The surface our binder covers on RlpA, a bacterial endolytic peptidoglycan transglycosylase, is made mostly of loops, with a little strand and helix. It is rich in tyrosines and arginines, so it offers rings to pack against and charges to pair with. The binder is a nanobody, and we number each chain sequentially rather than by an antibody scheme. Every structure and outcome here is a computed prediction, untested by experiment.

The target's sequence is: MAPLVKQLDSEPPAKPDSSKVVKVLTGEASYYADSLHGRRTASGELYDKNKLTAAHRTLPFGTRARVTYLKTGKSVEVVINDRGPYHKKRIIDLSRKAAKKIGLIRAGHGKVKVEILE

The starting nanobody is: EVQLVESGGGLVKPGGSLRLSCAASGFTFSDYTMAWFRQAPGKEREFVSAIETDGSTDYADSVKGRFTISRDNAKNSLYLQMNSLRAEDTAVYYCAAFDDDSSAALSGYWGQGTLVTVSS

Backbone model:
């Protein structure tokens, strides 16, 4: 007697993002001053405080990264479109929108985890 | 208004030394992180070294132990001592200044650059 093949139905849906985490970094993050809105980034794109973007010293432009603020546990996905920061302890500078989503605005800077996505 | 003027570039043989200078004006020099970058032909501009307002220094791995960054706040001047030069150090070297309040690269002031050629 063959057993019934059970269909999944009780499984949660697959993650909408199938991206693989290929590297994890930790360090300090900050975010762009509002006065920089509309200035040209190192990638040639204009900085838009209302988009989800970030600066990193060496990651290729277009790299997707998930940034988690360790104090709040909140995360946001950003696209690298600029270079920097060039302060020793800082690893990433976020757009204002990205910083707001993770609750970083009031503190100004703080410790983050950065997961590089493929 | 803001000016960063590099000098000291030139032709040098491998193993030689050069000292770069950057004269700064138009901002409060002691409040800025100062840095050197370089750009070889056909390559993206790359970080070389930085010195923060508290004197903390940072170096790209490719130059550690060979290059020394320094600043003189009384003279509004930034320096890069380059020793044990190699062919891959050939590039235009740029002085840059970054406001401590604004850490993103796009907030930086940039000089026009000085050419360093390392060649037999």
């Amino acid at each position: 007697m063959a057993p019934l093949v059970k269909q999944l139905d009780s499984e949660p849906p697959a993650k909408p993002d199938s991206s693989k985490v290929v590297k994890v970094l930790t360090g300090e993050a900050s975010y762009y001053a509002d006065s920089l809105h509309g200035r040209r980034t190192a990638s040639g794109e204009l900085y838009d405080k209302n988009k989800l973007t970030a600066a990193h010293r060496t990651l290729p432009f277009g790299t997707r990264a998930r940034v988690t603020y360790l104090k709040t546990g909140k995360s946001v996905e950003v696209v690298i479109n600029d270079r920097g920061p060039y302060h020793k302890k800082r690893i990433i500078d976020l757009s204002r929108k990205a910083a707001k989503k993770i609750g970083l605005i009031r503190a100004g800077h703080g410790k983050v985890k950065v997961e590089i996505l493929e | 208004e803001v000016q960063l003027v590099e000098s000291g570039g030139g032709l040098v043989k491998p193993g030689g030394s050069l000292r770069l200078s950057c004269a700064a004006s138009g901002f409060t020099f002691s409040d800025y992180t100062m840095a050197w970058f370089r750009q070889a032909p056909g390559k993206e501009r790359e970080f070389v070294s930085a010195i923060e307002t508290d004197g903390s220094t940072d170096y790209a791995d490719s130059v550690k132990g060979r290059f020394t960054i320094s600043r003189d706040n009384a003279k509004n001047s930034l320096y890069l001592q380059m020793n044990s030069l190699r062919a891959e150090d050939t590039a235009v070297y740029y002085c840059a200044a970054f406001d401590d309040d604004s850490s993103a690269a796009l907030s930086g002031y940039w000089g026009q650059g000085t050419l360093v050629t390392v060649s037999s």

At the start, the binder's F37, F47 and F98 gather around target Y86. In the binder's CDR3 loop, L106 rests among target Y32, L36, R39, T41 and Y47, while binder E44 and D58 form salt bridges with target R83 and R57, respectively. Each variant is made from the best design so far, the working design, and compared with it.

We begin in CDR3, with S to W at position 102 and L to H at position 106. The modelled interaction gets much weaker, and the nanobody can no longer be placed reliably on the target. Binder S102 only grazes target L36, whereas L106 is well surrounded. A polar ring may suit that snug site poorly, though the bulky tryptophan could also be responsible.

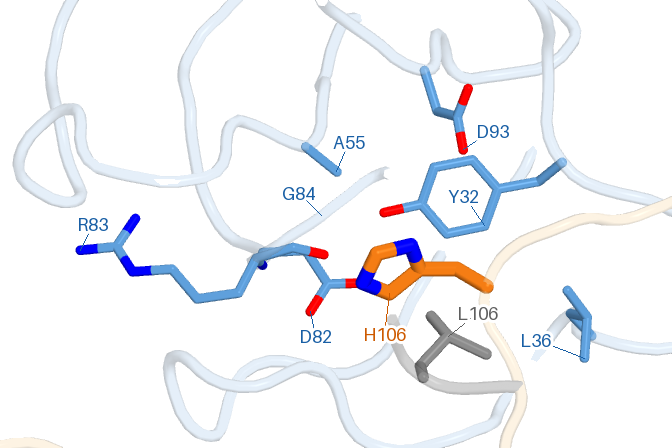
L to H at position 106 is overlaid on the earlier pose near target Y32, L36 and R83, with the old side chain gray, the new one orange and target residues blue. The close-ups each come from a single predicted structure, whose polar contacts are dashed; a bond that most other predictions lack is treated as absent in the text.

Next come S to R at position 103 and S to P at position 107. Together they are predicted to weaken binding sharply, leaving no dependable pose. In the working design, S103 hydrogen-bonds to target D93 and S107 lies against target L36. Arginine may need more room than is available, and proline may restrict the loop's backbone.

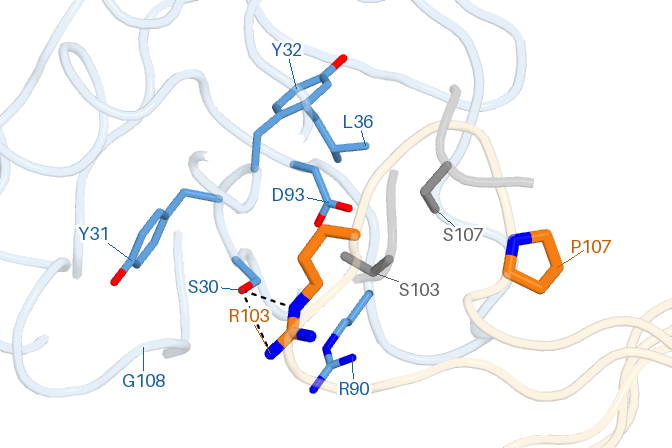
S to R at position 103 and S to P at position 107 appear with target Y32, L36, R90 and D93.

Now take D to L at position 100 with S to A at position 107. The modelled interaction gets stronger, and both mutations enter the working design. Their own contacts hardly explain why: position 100 still just brushes target H87 and R90, and position 107 still leans on target L36. Elsewhere, binder E52 gains packing against target K88, and the backbone of binder D99 gains a hydrogen bond to target H87. Perhaps the loop settles differently, or alanine makes a better neighbour for leucine.

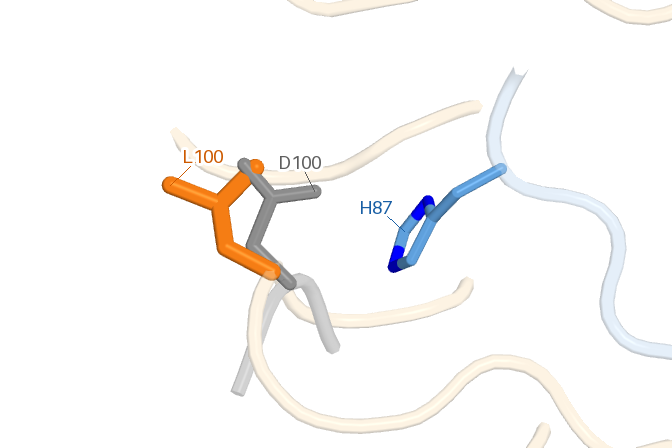
D to L at position 100 is shown beside target H87.

On that background, F to V at position 98 and L to I at position 106 are predicted to weaken binding greatly. No convincing complex emerges, although both positions stay hydrophobic. Valine lacks the ring that meets target Y86, and isoleucine branches closer to the backbone than leucine does. Shape seems to matter at one or both sites.

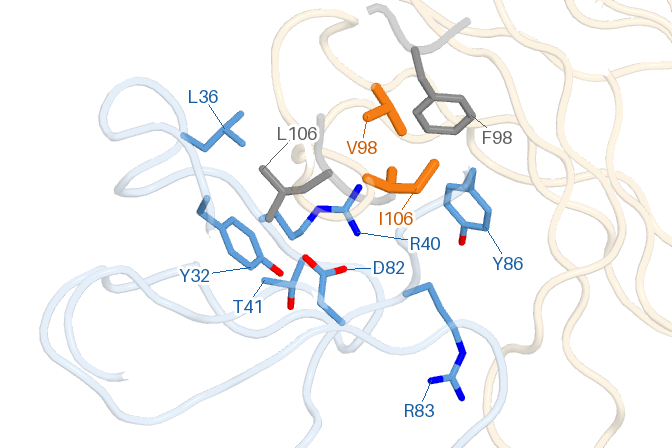
L to I at position 106 and F to V at position 98 are drawn with target Y32, L36, T41 and Y86.

With E to V at position 52, in CDR2, and A to G at position 105, the modelled interaction becomes far weaker and the pose uncertain. Valine cannot make the hydrogen bond that binder E52 has with the backbone of target K88. Binder A105 pairs backbone to backbone with target R83; glycine could do that too, but it loses a methyl group and may loosen the loop.

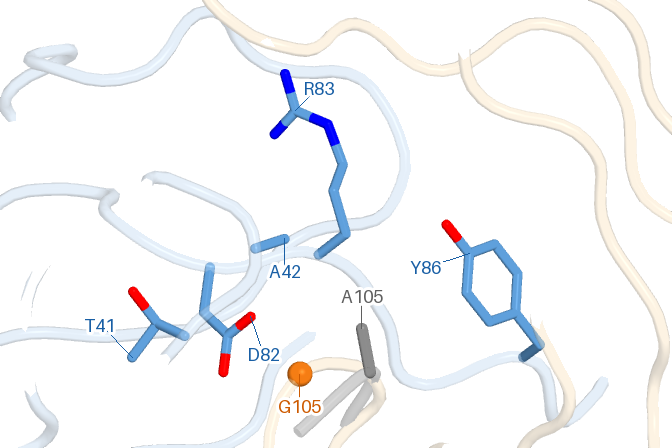
A to G at position 105 is shown with target T41, A42 and R83.

Changing S to I at position 102 and A to E at position 105 leaves predicted binding about the same. Binder I102 now rests on target Y32, where the serine had only glancing contacts with target H87 and D93. Binder E105 keeps the backbone bond to target R83, reaches A42 and hydrogen-bonds to Y86. The cost of partly burying a charge may offset these additions. Neither mutation is kept.

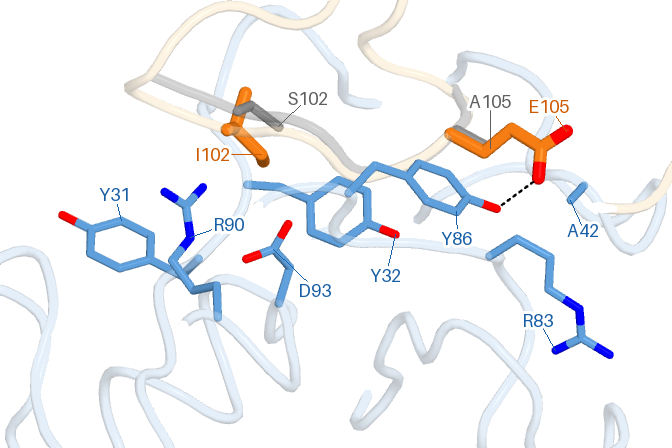
A to E at position 105 and S to I at position 102 appear with target Y32, A42, R83 and Y86.

Another variant combines S to L at position 102 with A to Y at position 107, and predicted binding falls steeply. There is no trustworthy pose to inspect. Since the similar isoleucine was tolerated at 102 in its pairing, suspicion falls more on the tyrosine, which may be too large for alanine's place against target L36.

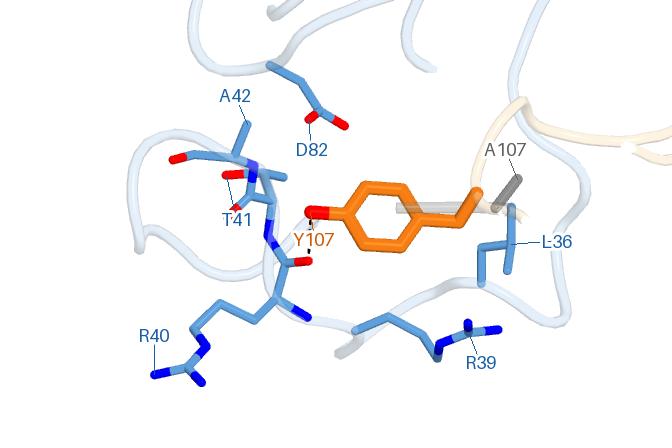
A to Y at position 107 is drawn with target L36, R39 and T41.

A to N at position 104 plus L to Y at position 106 makes the modelled interaction much weaker, with no settled arrangement of the two chains. Both original side chains touch target Y32. Both replacements are larger and more polar, so crowding around that ring is a plausible cause.

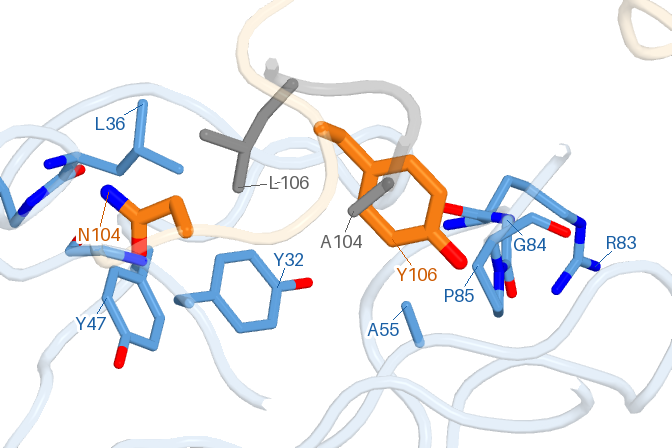
L to Y at position 106 and A to N at position 104 are overlaid on the earlier pose near target Y32, L36 and Y47.

We turn to F to I at position 98 and S to T at position 103, which are predicted to weaken binding severely. The nanobody's placement becomes unreliable. In the current working design, S103 nestles against target P85, Y86 and H87, hydrogen-bonding to the backbone there. Even threonine's extra methyl might disturb that fit, while isoleucine at 98 gives up the aromatic contact with target Y86.

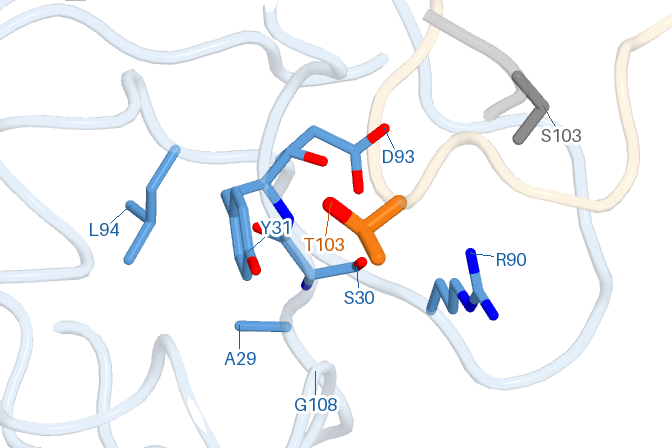
S to T at position 103 is overlaid on the earlier pose with target Y31, R90 and D93.

What about F to L at position 98 with S to R at position 103? The modelled interaction is again far weaker, without a credible pose. Leucine cannot present a flat ring to target Y86, and arginine puts a long, positive side chain into serine's small space near target R90. Either could account for the loss.

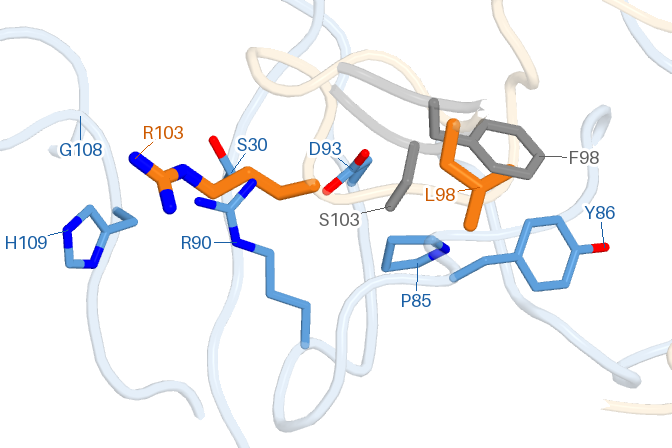
S to R at position 103 and F to L at position 98 are overlaid on the earlier pose near target P85, Y86, R90 and D93.

Pairing S to Q at position 103 with L to Y at position 106 is predicted to weaken binding by a wide margin. The complex is too uncertain for us to read new contacts. Glutamine can hydrogen-bond as serine does, but may be too long beside target P85 and Y86, and tyrosine may overfill leucine's site by target Y32.

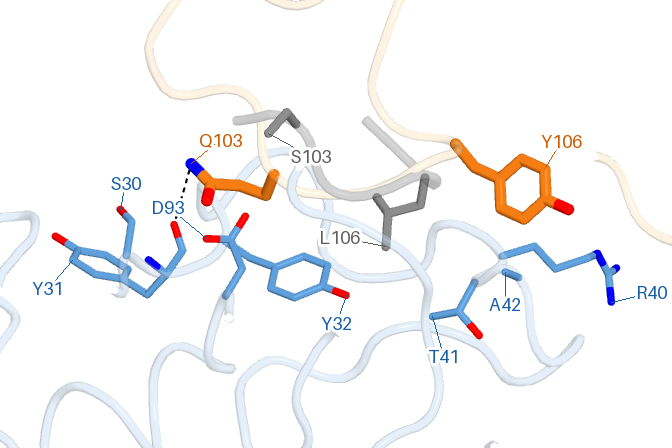
S to Q at position 103 and L to Y at position 106 appear with target Y32, T41 and D93.

When we change L to Q at position 106 and A to W at position 107, the modelled interaction weakens drastically and no clear binding mode remains. The original residues both present nonpolar surface to target L36. An amide and a large indole probably match that patch poorly, one in polarity and the other in size.

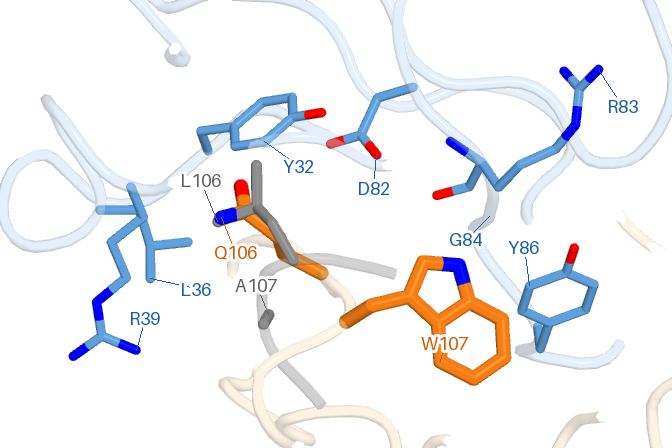
L to Q at position 106 and A to W at position 107 are shown with target Y32, L36 and R39.

The next variant carries E to Y at position 52 and D to H at position 101. Predicted binding is essentially unchanged. Binder Y52 lies against target H87 and K88 as the glutamate did, but without its hydrogen bond, and position 101 keeps its backbone bond to target R90. Nearby, binder D54 gains a salt bridge to target K88, while hydrogen bonds to target H87 are lost. The gains and losses appear to cancel, and the working design stays as it is.

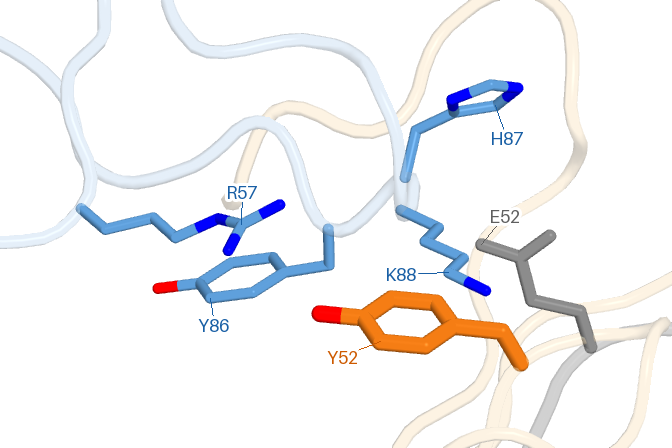
E to Y at position 52 is drawn with target R57, Y86, H87 and K88.

Now combine E to Y at position 52 with A to W at position 105. This is predicted to strengthen binding greatly, and both mutations are carried forward. The tryptophan preserves alanine's packing and backbone bond with target R83 and extends over target T41 and A42. Binder Y52 again meets target H87 and K88, the salt bridge from binder D54 reappears, and binder T33 shifts from target H87 to Y86. The salt bridge between binder E44 and target R83 is lost, as is the bond from binder D99 to target H87. Because Y52 brought no net gain in its earlier pairing, the broad indole looks the likelier contributor, though we never see either mutation alone.

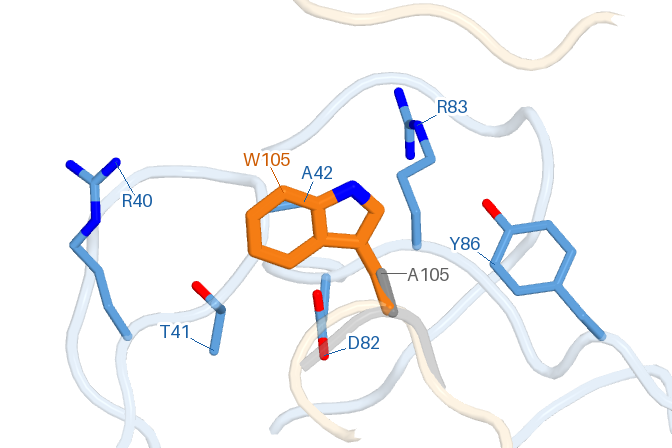
A to W at position 105 is shown with target T41, A42 and R83.

From this working design, L to G at position 100 and S to D at position 103 make the modelled interaction much weaker. Here we do have a pose to examine. Binder D103 keeps the backbone bond with target Y86 and turns serine's hydrogen bond to target R90 into a salt bridge, but it also sits close to the negative charge of target D93. Binder G100 loses the backbone bond to target R90. Repulsion, a more flexible loop, or both may outweigh the new charge pair.

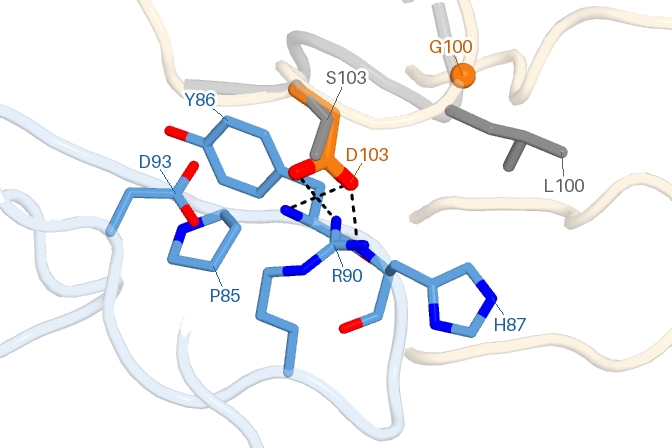
S to D at position 103 and L to G at position 100 appear with target Y86, R90 and D93.

D to P at position 101, together with G to L at position 108, is predicted to weaken binding heavily, and the pose becomes doubtful. Contacts say little here: binder D101 only skims target R90, and binder G108 has no lasting contact with the target. Adding proline or removing glycine may prevent CDR3 from taking the shape it needs.

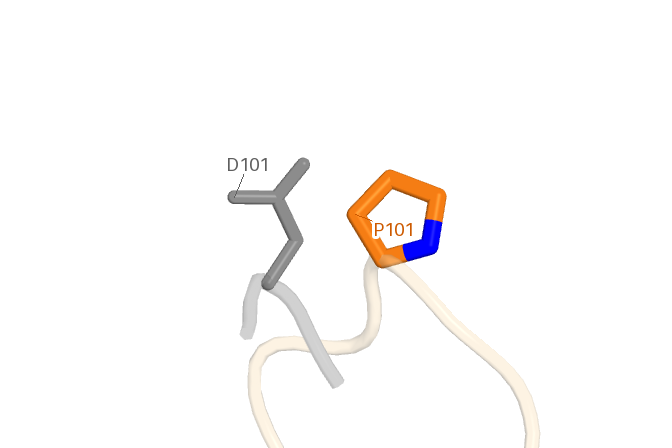
D to P at position 101 is shown, with no target residue near enough to draw.

With Y to I at position 52 and L to Q at position 100, the modelled interaction gets far weaker. Binder Q100 retains the backbone bond to target R90, but I52 makes no sustained contact where the tyrosine lay against target H87 and K88. That points toward position 52, where a short, branched side chain may lack the reach of tyrosine or glutamate, although the glutamine may contribute.

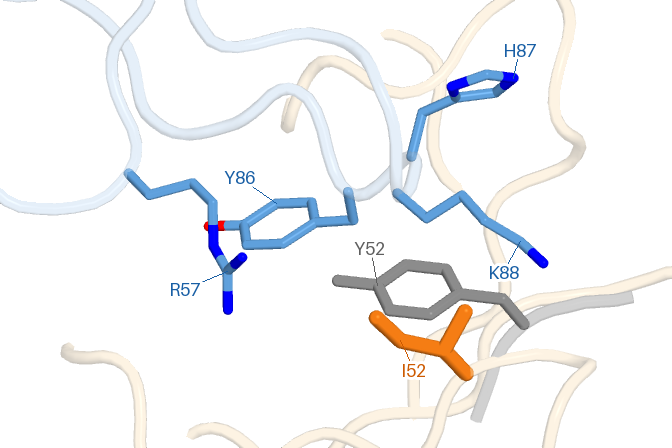
Y to I at position 52 is drawn with target R57, Y86, H87 and K88.

Changing S to R at position 56 and L to G at position 106 brings a large drop in predicted binding, with no reliable fit to the target. Glycine removes the whole side chain that sits among target Y32, L36, Y47 and their neighbours. In CDR2, binder S56 is just within reach of target K88, so an arginine there might add repulsion.

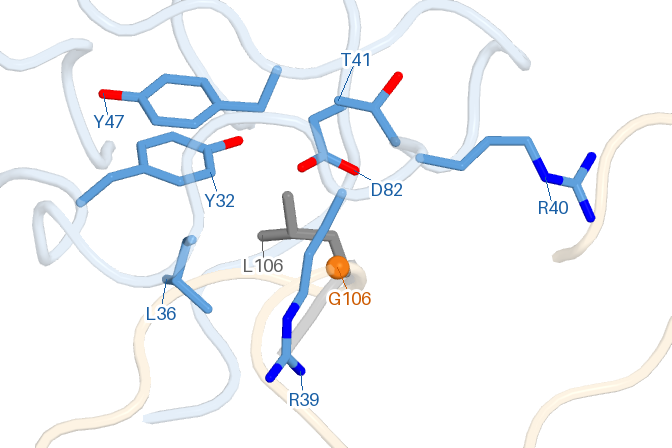
L to G at position 106 is shown among target Y32, L36, R39, T41 and Y47.

The best design overall therefore carries E to Y at position 52, D to L at position 100, A to W at position 105 and S to A at position 107. Its interface is modelled with confidence, and it is predicted to bind much more strongly than the starting nanobody.

Its sequence is: EVQLVESGGGLVKPGGSLRLSCAASGFTFSDYTMAWFRQAPGKEREFVSAIYTDGSTDYADSVKGRFTISRDNAKNSLYLQMNSLRAEDTAVYYCAAFDLDSSAWLAGYWGQGTLVTVSS

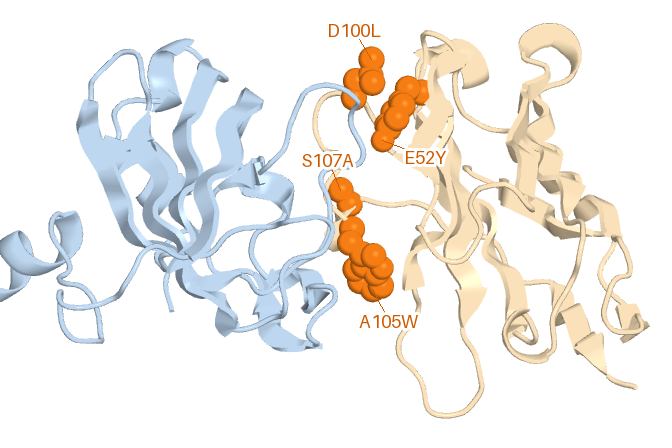
The whole final complex is shown with the target pale blue, the binder pale orange and the side chains that differ from the start as orange spheres.

So what does this target want from a binder? The mutations always come in pairs, so the preference at each position is an inference. The predictions favor an aromatic surround for target Y86, built from binder F37, F47 and F98 with help from T33, and a leucine at binder position 106 in the site around target Y32, L36 and Y47. They favor a broad side chain at binder position 105, with tryptophan covering target T41 and A42 while its backbone bonds to R83. Binder position 52 does best with the reach to meet target H87 and K88, as tyrosine has, and binder D54 and D58 supply negative partners for target K88 and R57.

Around those large side chains, the predictions favor keeping the binder's residues small: serine at 103, and alanine at 104 and 107. They argue against aliphatic replacements at 98, short branched residues at 52, bulk or charge at 103, large rings at 107, and every substitute tried for L106, even isoleucine. They also counsel caution with new prolines or glycines in CDR3, whose shape probably holds these contacts in place.